# Editing a nanobody against Lon protease

The target was the bacterial DNA-binding ATP-dependent protease La, also called Lon.

Target sequence: MECSVVGYLADFKLRESSMNPERSERIEIPVLPLRDVVVYPHMVIPLFVGREKSIRCLEAAMDHDKKIMLVAQKEASTDEPGVNDLFTVGTVASILQMLKLPDGTVKVLVEGLQRARISALSDNGEHFSGESGVSRLAGD

Starting nanobody, numbered sequentially rather than by an antibody scheme: QVQLVESGGGLVQPGRSLRLSCAASGYDSSYKTMAWYRQAPGKQRELVASIGFLGTEKYADSVKGRFTISRDNGKNTVYLQMNSLKPEDTAVYYCNVGRGSYWGQGTQVTVSS

All structures and binding outcomes described here were predicted by computer, and none was measured.

## L54F and T56R

The first variant combined L54F and T56R in the nanobody's CDR2 loop, and it was expected to be a much weaker binder than the starting design.

Originally, the binder's L54 nestled among target residues I55, L58, E59 and V106, while its backbone hydrogen-bonded to E59 and K100. The binder's T56 rested against the target's R56 and hydrogen-bonded to E59 through both backbone and side chain. The variant could not be placed reliably on the target. Phenylalanine may have been too bulky for the leucine's spot, and the new arginine may have been repelled by the target's R56, but the two effects could not be separated. The starting sequence remained the working design.

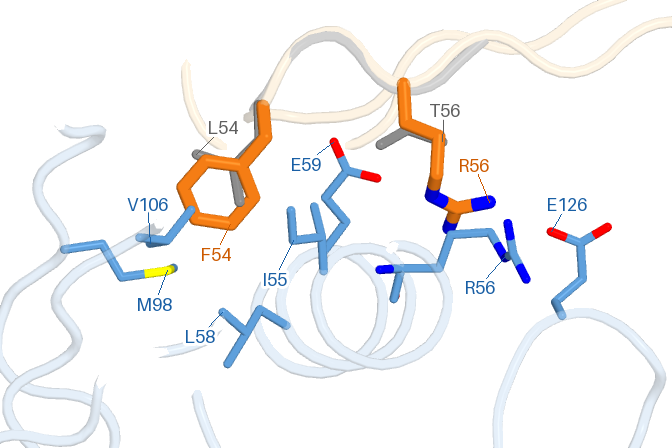
L54F and T56R are laid onto the earlier pose near target residues I55, R56, L58, E59 and V106, with old side chains in gray, new ones in orange and the target's residues in blue. Throughout, dashed lines are the polar contacts of just the one model drawn; the text goes by what most predictions agree on, which may be fewer bonds.

## Y31D and T33I

With Y31D and T33I in CDR1, predicted binding stayed about the same.

Aspartate at binder position 31 leaned on the target's M62, as tyrosine had. At position 33, isoleucine lost threonine's hydrogen bonds to the target's D63 and lay against E59 instead. Elsewhere, the binder's F53 and E57 gained backbone hydrogen bonds to the target's E59 and R56, respectively, while its T56 lost one to E59 and its R99 lost contact with A60. These gains and losses may have roughly cancelled. Neither edit was kept.

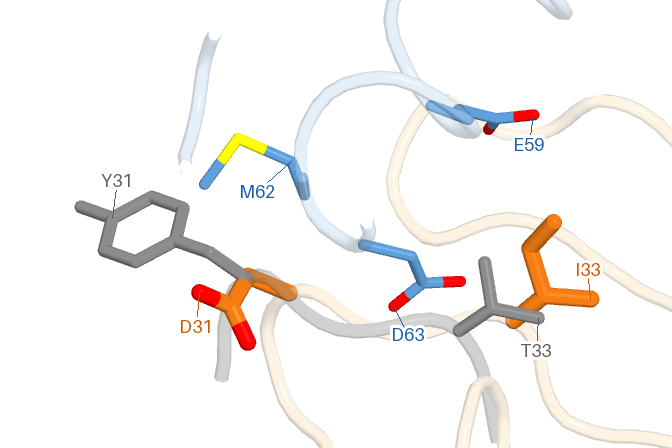
Y31D and T33I are shown with target residues E59, M62 and D63.

## G55D

Introducing G55D in CDR2 gave what was expected to be a weaker binder.

The glycine's backbone had hydrogen-bonded to the target's E59. Aspartate lost that bond and only grazed E59 and K100 on the target. A plausible explanation is that its negative charge was unwelcome beside the glutamate on which this loop depended for several hydrogen bonds. The working design retained glycine.

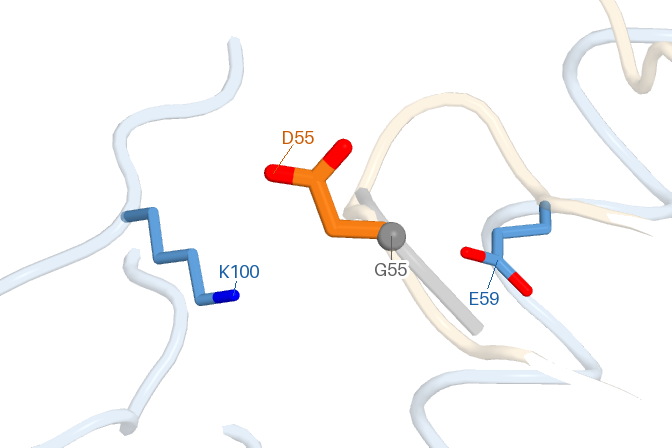
G55D appears beside the target's E59 and K100.

## T56D

The variant carrying T56D, one position along CDR2, was expected to be a far weaker binder.

Threonine had touched the target's R56 and hydrogen-bonded to E59, whereas aspartate left no trustworthy model of the complex. Although an acid might seem a good partner for the target's arginine, a charged aspartate cannot donate a hydrogen bond as a hydroxyl can, and it would probably repel E59. The edit was dropped.

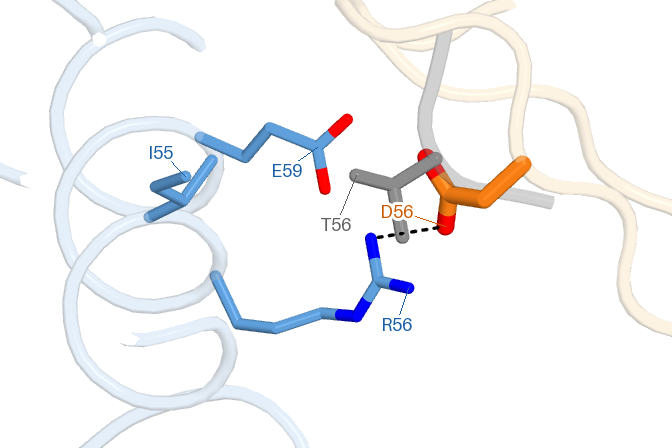
T56D is shown with target residues I55, R56 and E59.

## R99H

In CDR3, R99H was predicted to make the nanobody a much weaker binder.

The binder's R99 had lain against the target's A60 and D63 and formed a salt bridge with the latter. With histidine, no dependable binding arrangement emerged. Histidine is shorter than arginine and mostly uncharged at neutral pH, so it probably lacked both the reach and the charge for that pairing. Arginine stayed.

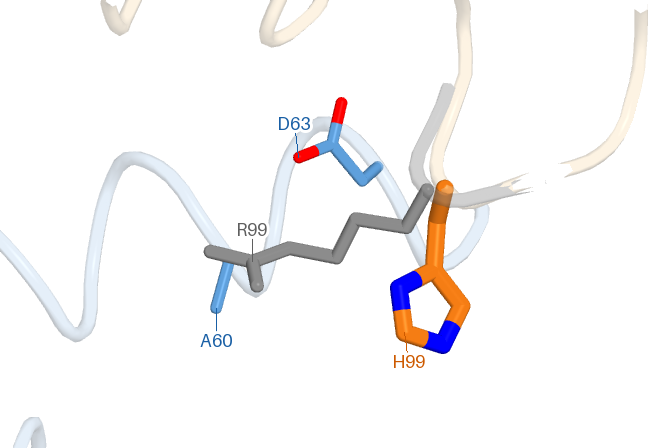
R99H is laid onto the earlier pose next to the target's A60 and D63.

## T33P and G52R

Pairing T33P in CDR1 with G52R in CDR2 produced a variant expected to be a far weaker binder.

Beforehand, the binder's T33 had hydrogen-bonded to the target's D63, and its G52 had just brushed E59. Afterward, the nanobody's placement was too uncertain to interpret. Proline has neither a hydroxyl nor a backbone NH, and arginine needs far more room than glycine, so either edit could have disrupted the fit. Both were discarded.

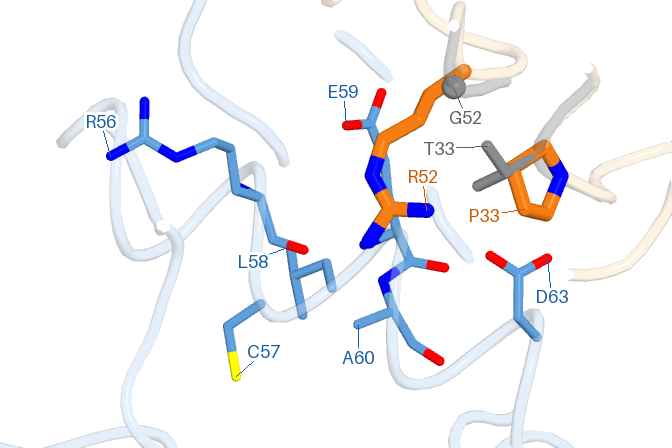
T33P and G52R are laid onto the earlier pose alongside target residues R56 through A60 and D63.

## T56S

The CDR2 edit T56S yielded a nanobody expected to be a stronger binder.

Serine did what threonine had done, resting against the target's R56 and hydrogen-bonding to E59 through backbone and side chain. The contacts therefore did not explain the gain, though shedding a methyl group may have eased the fit. Set beside the aspartate and arginine variants, the result suggested that this position suits a small, neutral hydrogen-bond donor. T56S became part of the working design.

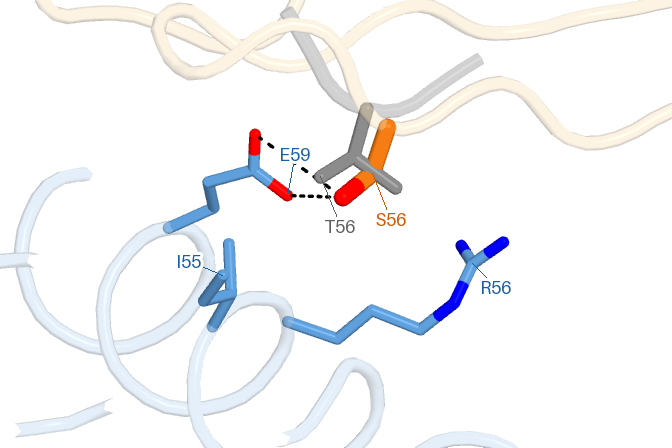
T56S is shown among the target's I55, R56 and E59.

## T33R and G100T

Adding T33R in CDR1 and G100T in CDR3 was expected to give a weaker binder than the updated working design.

Arginine at binder position 33 traded the hydrogen bonds to the target's D63 for a salt bridge with E59. Meanwhile, the binder's F53 came away from the target's M98, and its R99 no longer lay snugly against A60 and D63. Binder position 100 had no consistent target contact with either residue, although replacing a glycine could have altered CDR3's shape. The new salt bridge apparently did not make up for the other changes, and neither edit was carried forward.

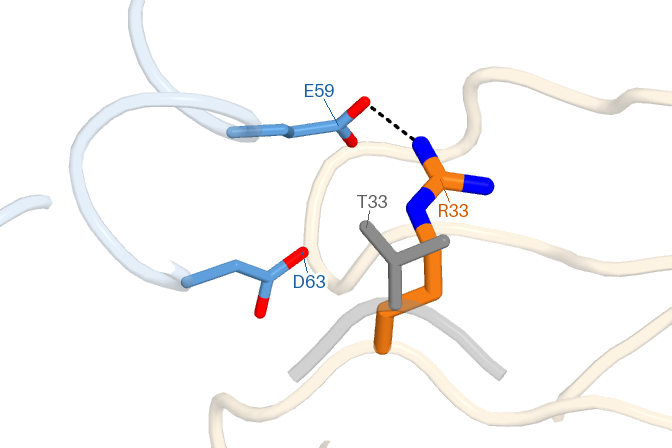
T33R is shown with target residues E59 and D63.

## G55N and E57L

The CDR2 pair G55N and E57L left the nanobody about as strong a binder in the predictions.

Asparagine preserved the backbone hydrogen bond from binder position 55 to the target's E59. Leucine at position 57 only skimmed the target's R56, where glutamate had made no lasting contact. Because asparagine is close to aspartate in size, this hinted that charge rather than bulk had been the trouble with G55D, though the accompanying edit blurred the comparison. The working design was unchanged.

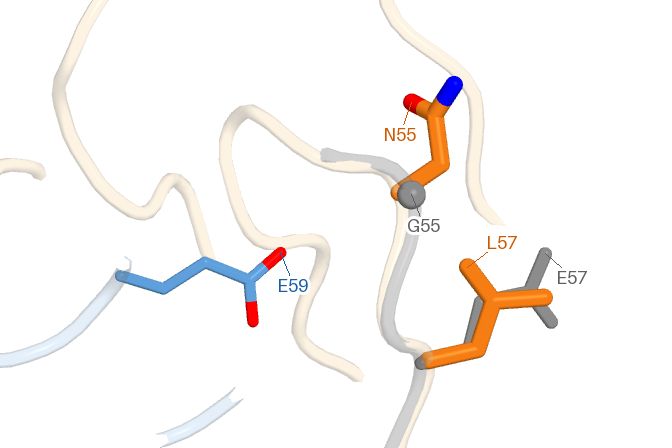
G55N and E57L appear with the target's E59.

## Y31R and E57I

Together, Y31R in CDR1 and E57I in CDR2 were expected to make a stronger binder.

Arginine took over tyrosine's contact with the target's M62, a role its long hydrocarbon stem can fill. Binder position 57 made no persistent contact before or after, so the contacts offered no clear explanation. Both edits made the nanobody's net charge more positive, which might suit a target helix bearing E59 and D63, but neither could be credited alone. Both joined T56S in the working design.

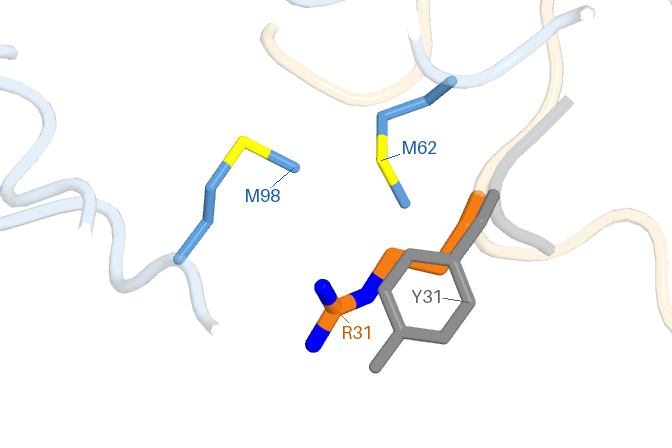
Y31R is shown with target residues M62 and M98.

## R31G

Changing that CDR1 position with R31G led to a much weaker predicted binder.

Where arginine had pressed against the target's M62, glycine made only glancing contact with M62 and D63. The effect also reached CDR2, where the binder's F53 lost its hold on the target's E59 and M62. Tyrosine, aspartate and arginine had all maintained the M62 contact, so having a side chain at position 31 may have helped seat both loops. The working design kept R31.

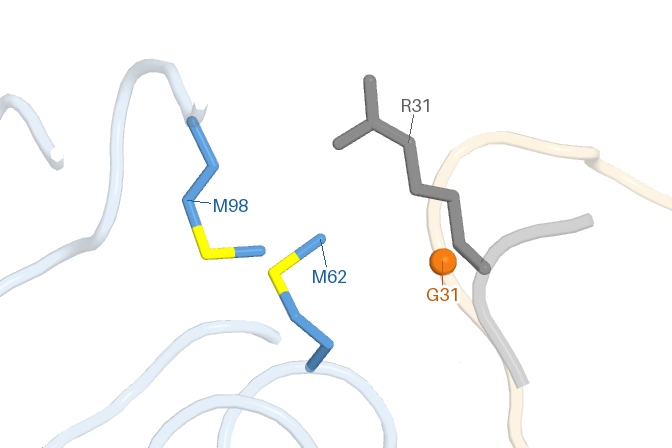
R31G appears with the target's M62 and M98.

## R31G and T33S

When R31G came with a second CDR1 edit, T33S, the result was expected to be a weaker binder than the working design.

Glycine again scarcely reached the target, and the binder's F53 again parted from E59 and M62. Serine preserved threonine's hydrogen bonds to the target's D63, and the binder's L54 picked up a contact with M98. The setback was smaller than with R31G alone, so T33S may have softened it, but serine was never tested with R31 in place. Neither edit was adopted.

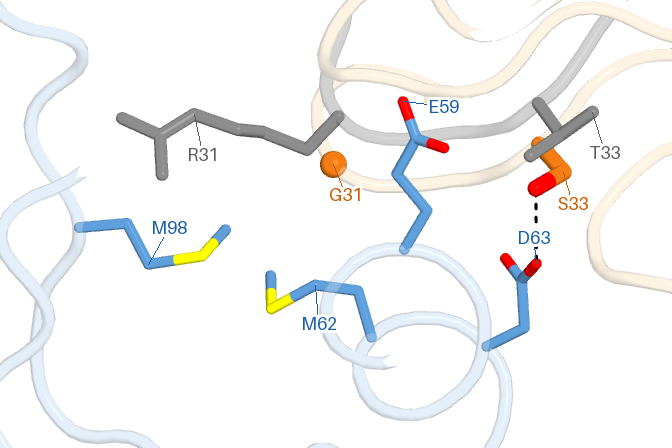
R31G and T33S are shown with target residues E59, M62, D63 and M98.

## L54Y

A nanobody with L54Y in CDR2 was expected to be a far weaker binder.

Leucine had fitted against the target's hydrophobic I55, L58 and V106. Tyrosine gave up those contacts and the backbone bond to K100, lying against E59 and M98 while keeping the backbone bond to E59. The whole nanobody shifted: its K32 switched from the backbone of the target's M62 to that of D63, its I57 and R99 found new hydrogen bonds, and its F53 left E59 and M62. Consistent with the variant containing L54F, this suggested that an aromatic ring fitted the leucine's site poorly. Leucine was retained.

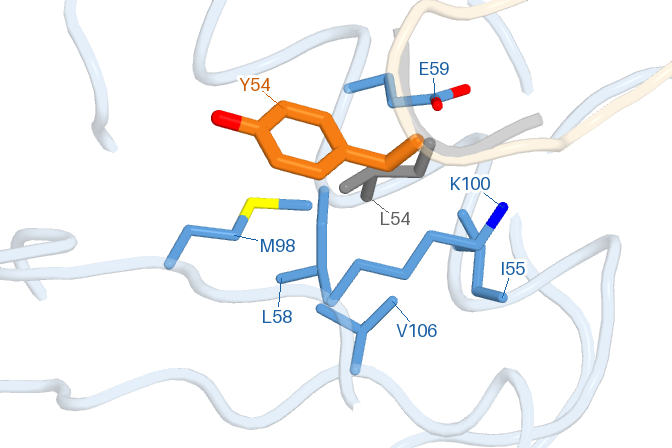
L54Y is shown with the target's I55, L58, E59, M98, K100 and V106.

## G98F

For G98F in CDR3, the prediction was a much weaker binder.

Glycine and phenylalanine both made only faint contact with the target's D63, and the differences lay elsewhere. The binder's T33 lost its hydrogen bonds to D63 and its R99 lost contact with A60, although its F53 gained a backbone bond to E59. The large ring probably displaced its neighbors without adding a useful contact of its own. The edit was set aside.

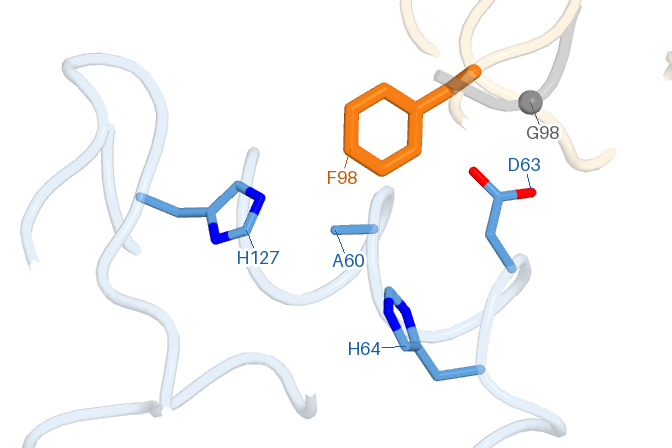
G98F is shown with the old binder laid onto the new pose, near target residues A60, D63, H64 and H127.

## K32F

The CDR1 variant K32F was expected to be a weaker binder.

Lysine had hydrogen-bonded to the backbone of the target's M62. Phenylalanine's side chain cannot do that, and it rested against D63 instead. The binder's F53 also lost contact with E59 and M62, and its R31 ended up near the target's K66, bringing positive charges together. The lysine's bond may have helped hold CDR1 in position, and K32 stayed in the working design.

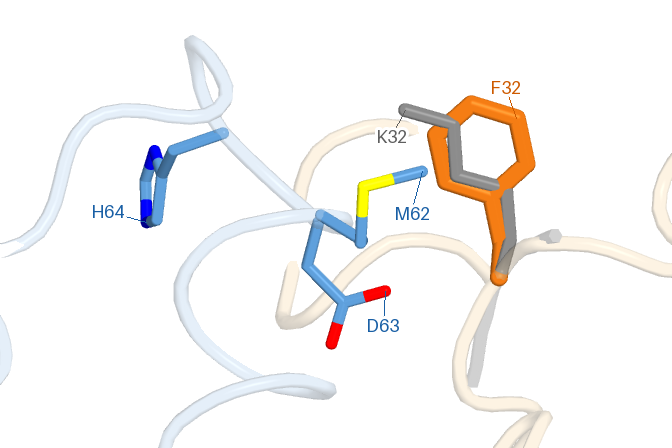
K32F appears beside target residues M62, D63 and H64.

## S29A and R31G

Combining S29A and R31G in CDR1 was predicted to give a weaker binder.

Neither serine nor alanine at binder position 29 engaged the target consistently, while glycine at position 31 once more reduced the contact with the target's M62 to a light touch. The contacts did not reveal why this pair cost less than R31G alone. Both edits were left out.

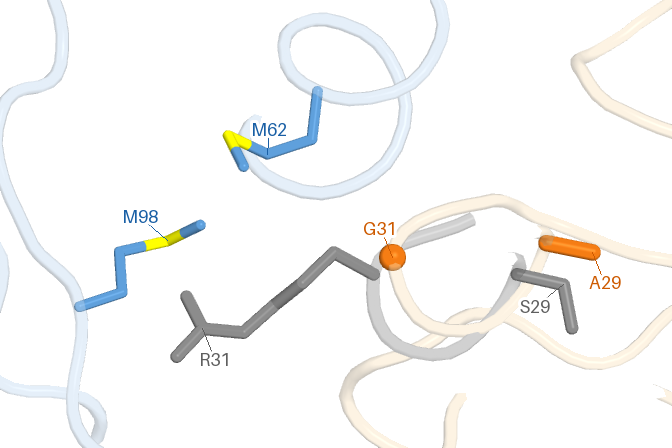
The S29A and R31G variant is shown with the target's M62 and M98.

## The final design: Y31R, T56S and E57I

The best design overall carried Y31R, T56S and E57I. It was expected to be a much stronger binder than the starting nanobody, although its interface was modelled with only moderate confidence.

Final sequence: QVQLVESGGGLVQPGRSLRLSCAASGYDSSRKTMAWYRQAPGKQRELVASIGFLGSIKYADSVKGRFTISRDNGKNTVYLQMNSLKPEDTAVYYCNVGRGSYWGQGTQVTVSS

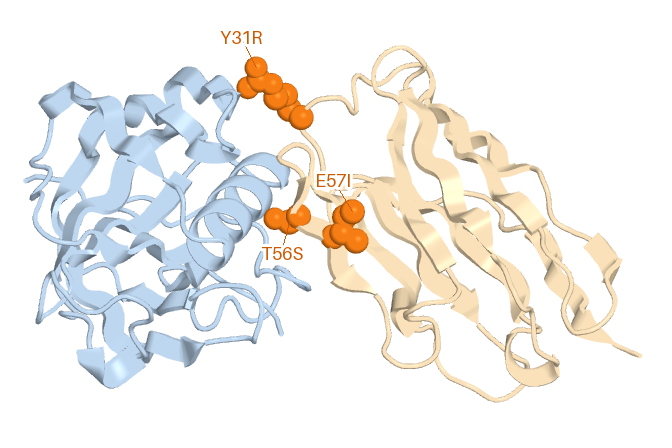
The final complex is shown with the target in pale blue, the binder in pale orange and the side chains changed by Y31R, T56S and E57I as orange spheres.

## What this target wants from a binder

The predictions favored a binder that gripped the target's helix from I55 to D63, supplying polar partners for E59 and D63 while covering the hydrophobic residues nearby.

In CDR2, that meant leucine at position 54 against the target's I55, L58 and V106, a neutral residue at 55 whose backbone could bond to E59, and a small hydroxyl side chain at 56, preferably serine. The binder's F53 covered the target's E59, M62 and M98, and its K58 paired with E126, though neither was edited.

In CDR1, the predictions favored a side chain at position 31 that reached the target's M62, and lysine at 32 to bond with the M62 backbone. Threonine or serine at 33 hydrogen-bonded to D63, although isoleucine was tolerated alongside Y31D. In CDR3, they favored glycine at 98 and arginine at 99 for the salt bridge to the target's D63. Arginine at 31 and isoleucine at 57 were favored as a pair.

The changes they disfavored in the binder were aromatic rings at 32, 54 or 98, acids at 55 or 56, glycine at 31 and histidine at 99. Both predicted gains came from variants that preserved the existing contacts, while several that made new contacts at the expense of old ones were expected to bind more weakly.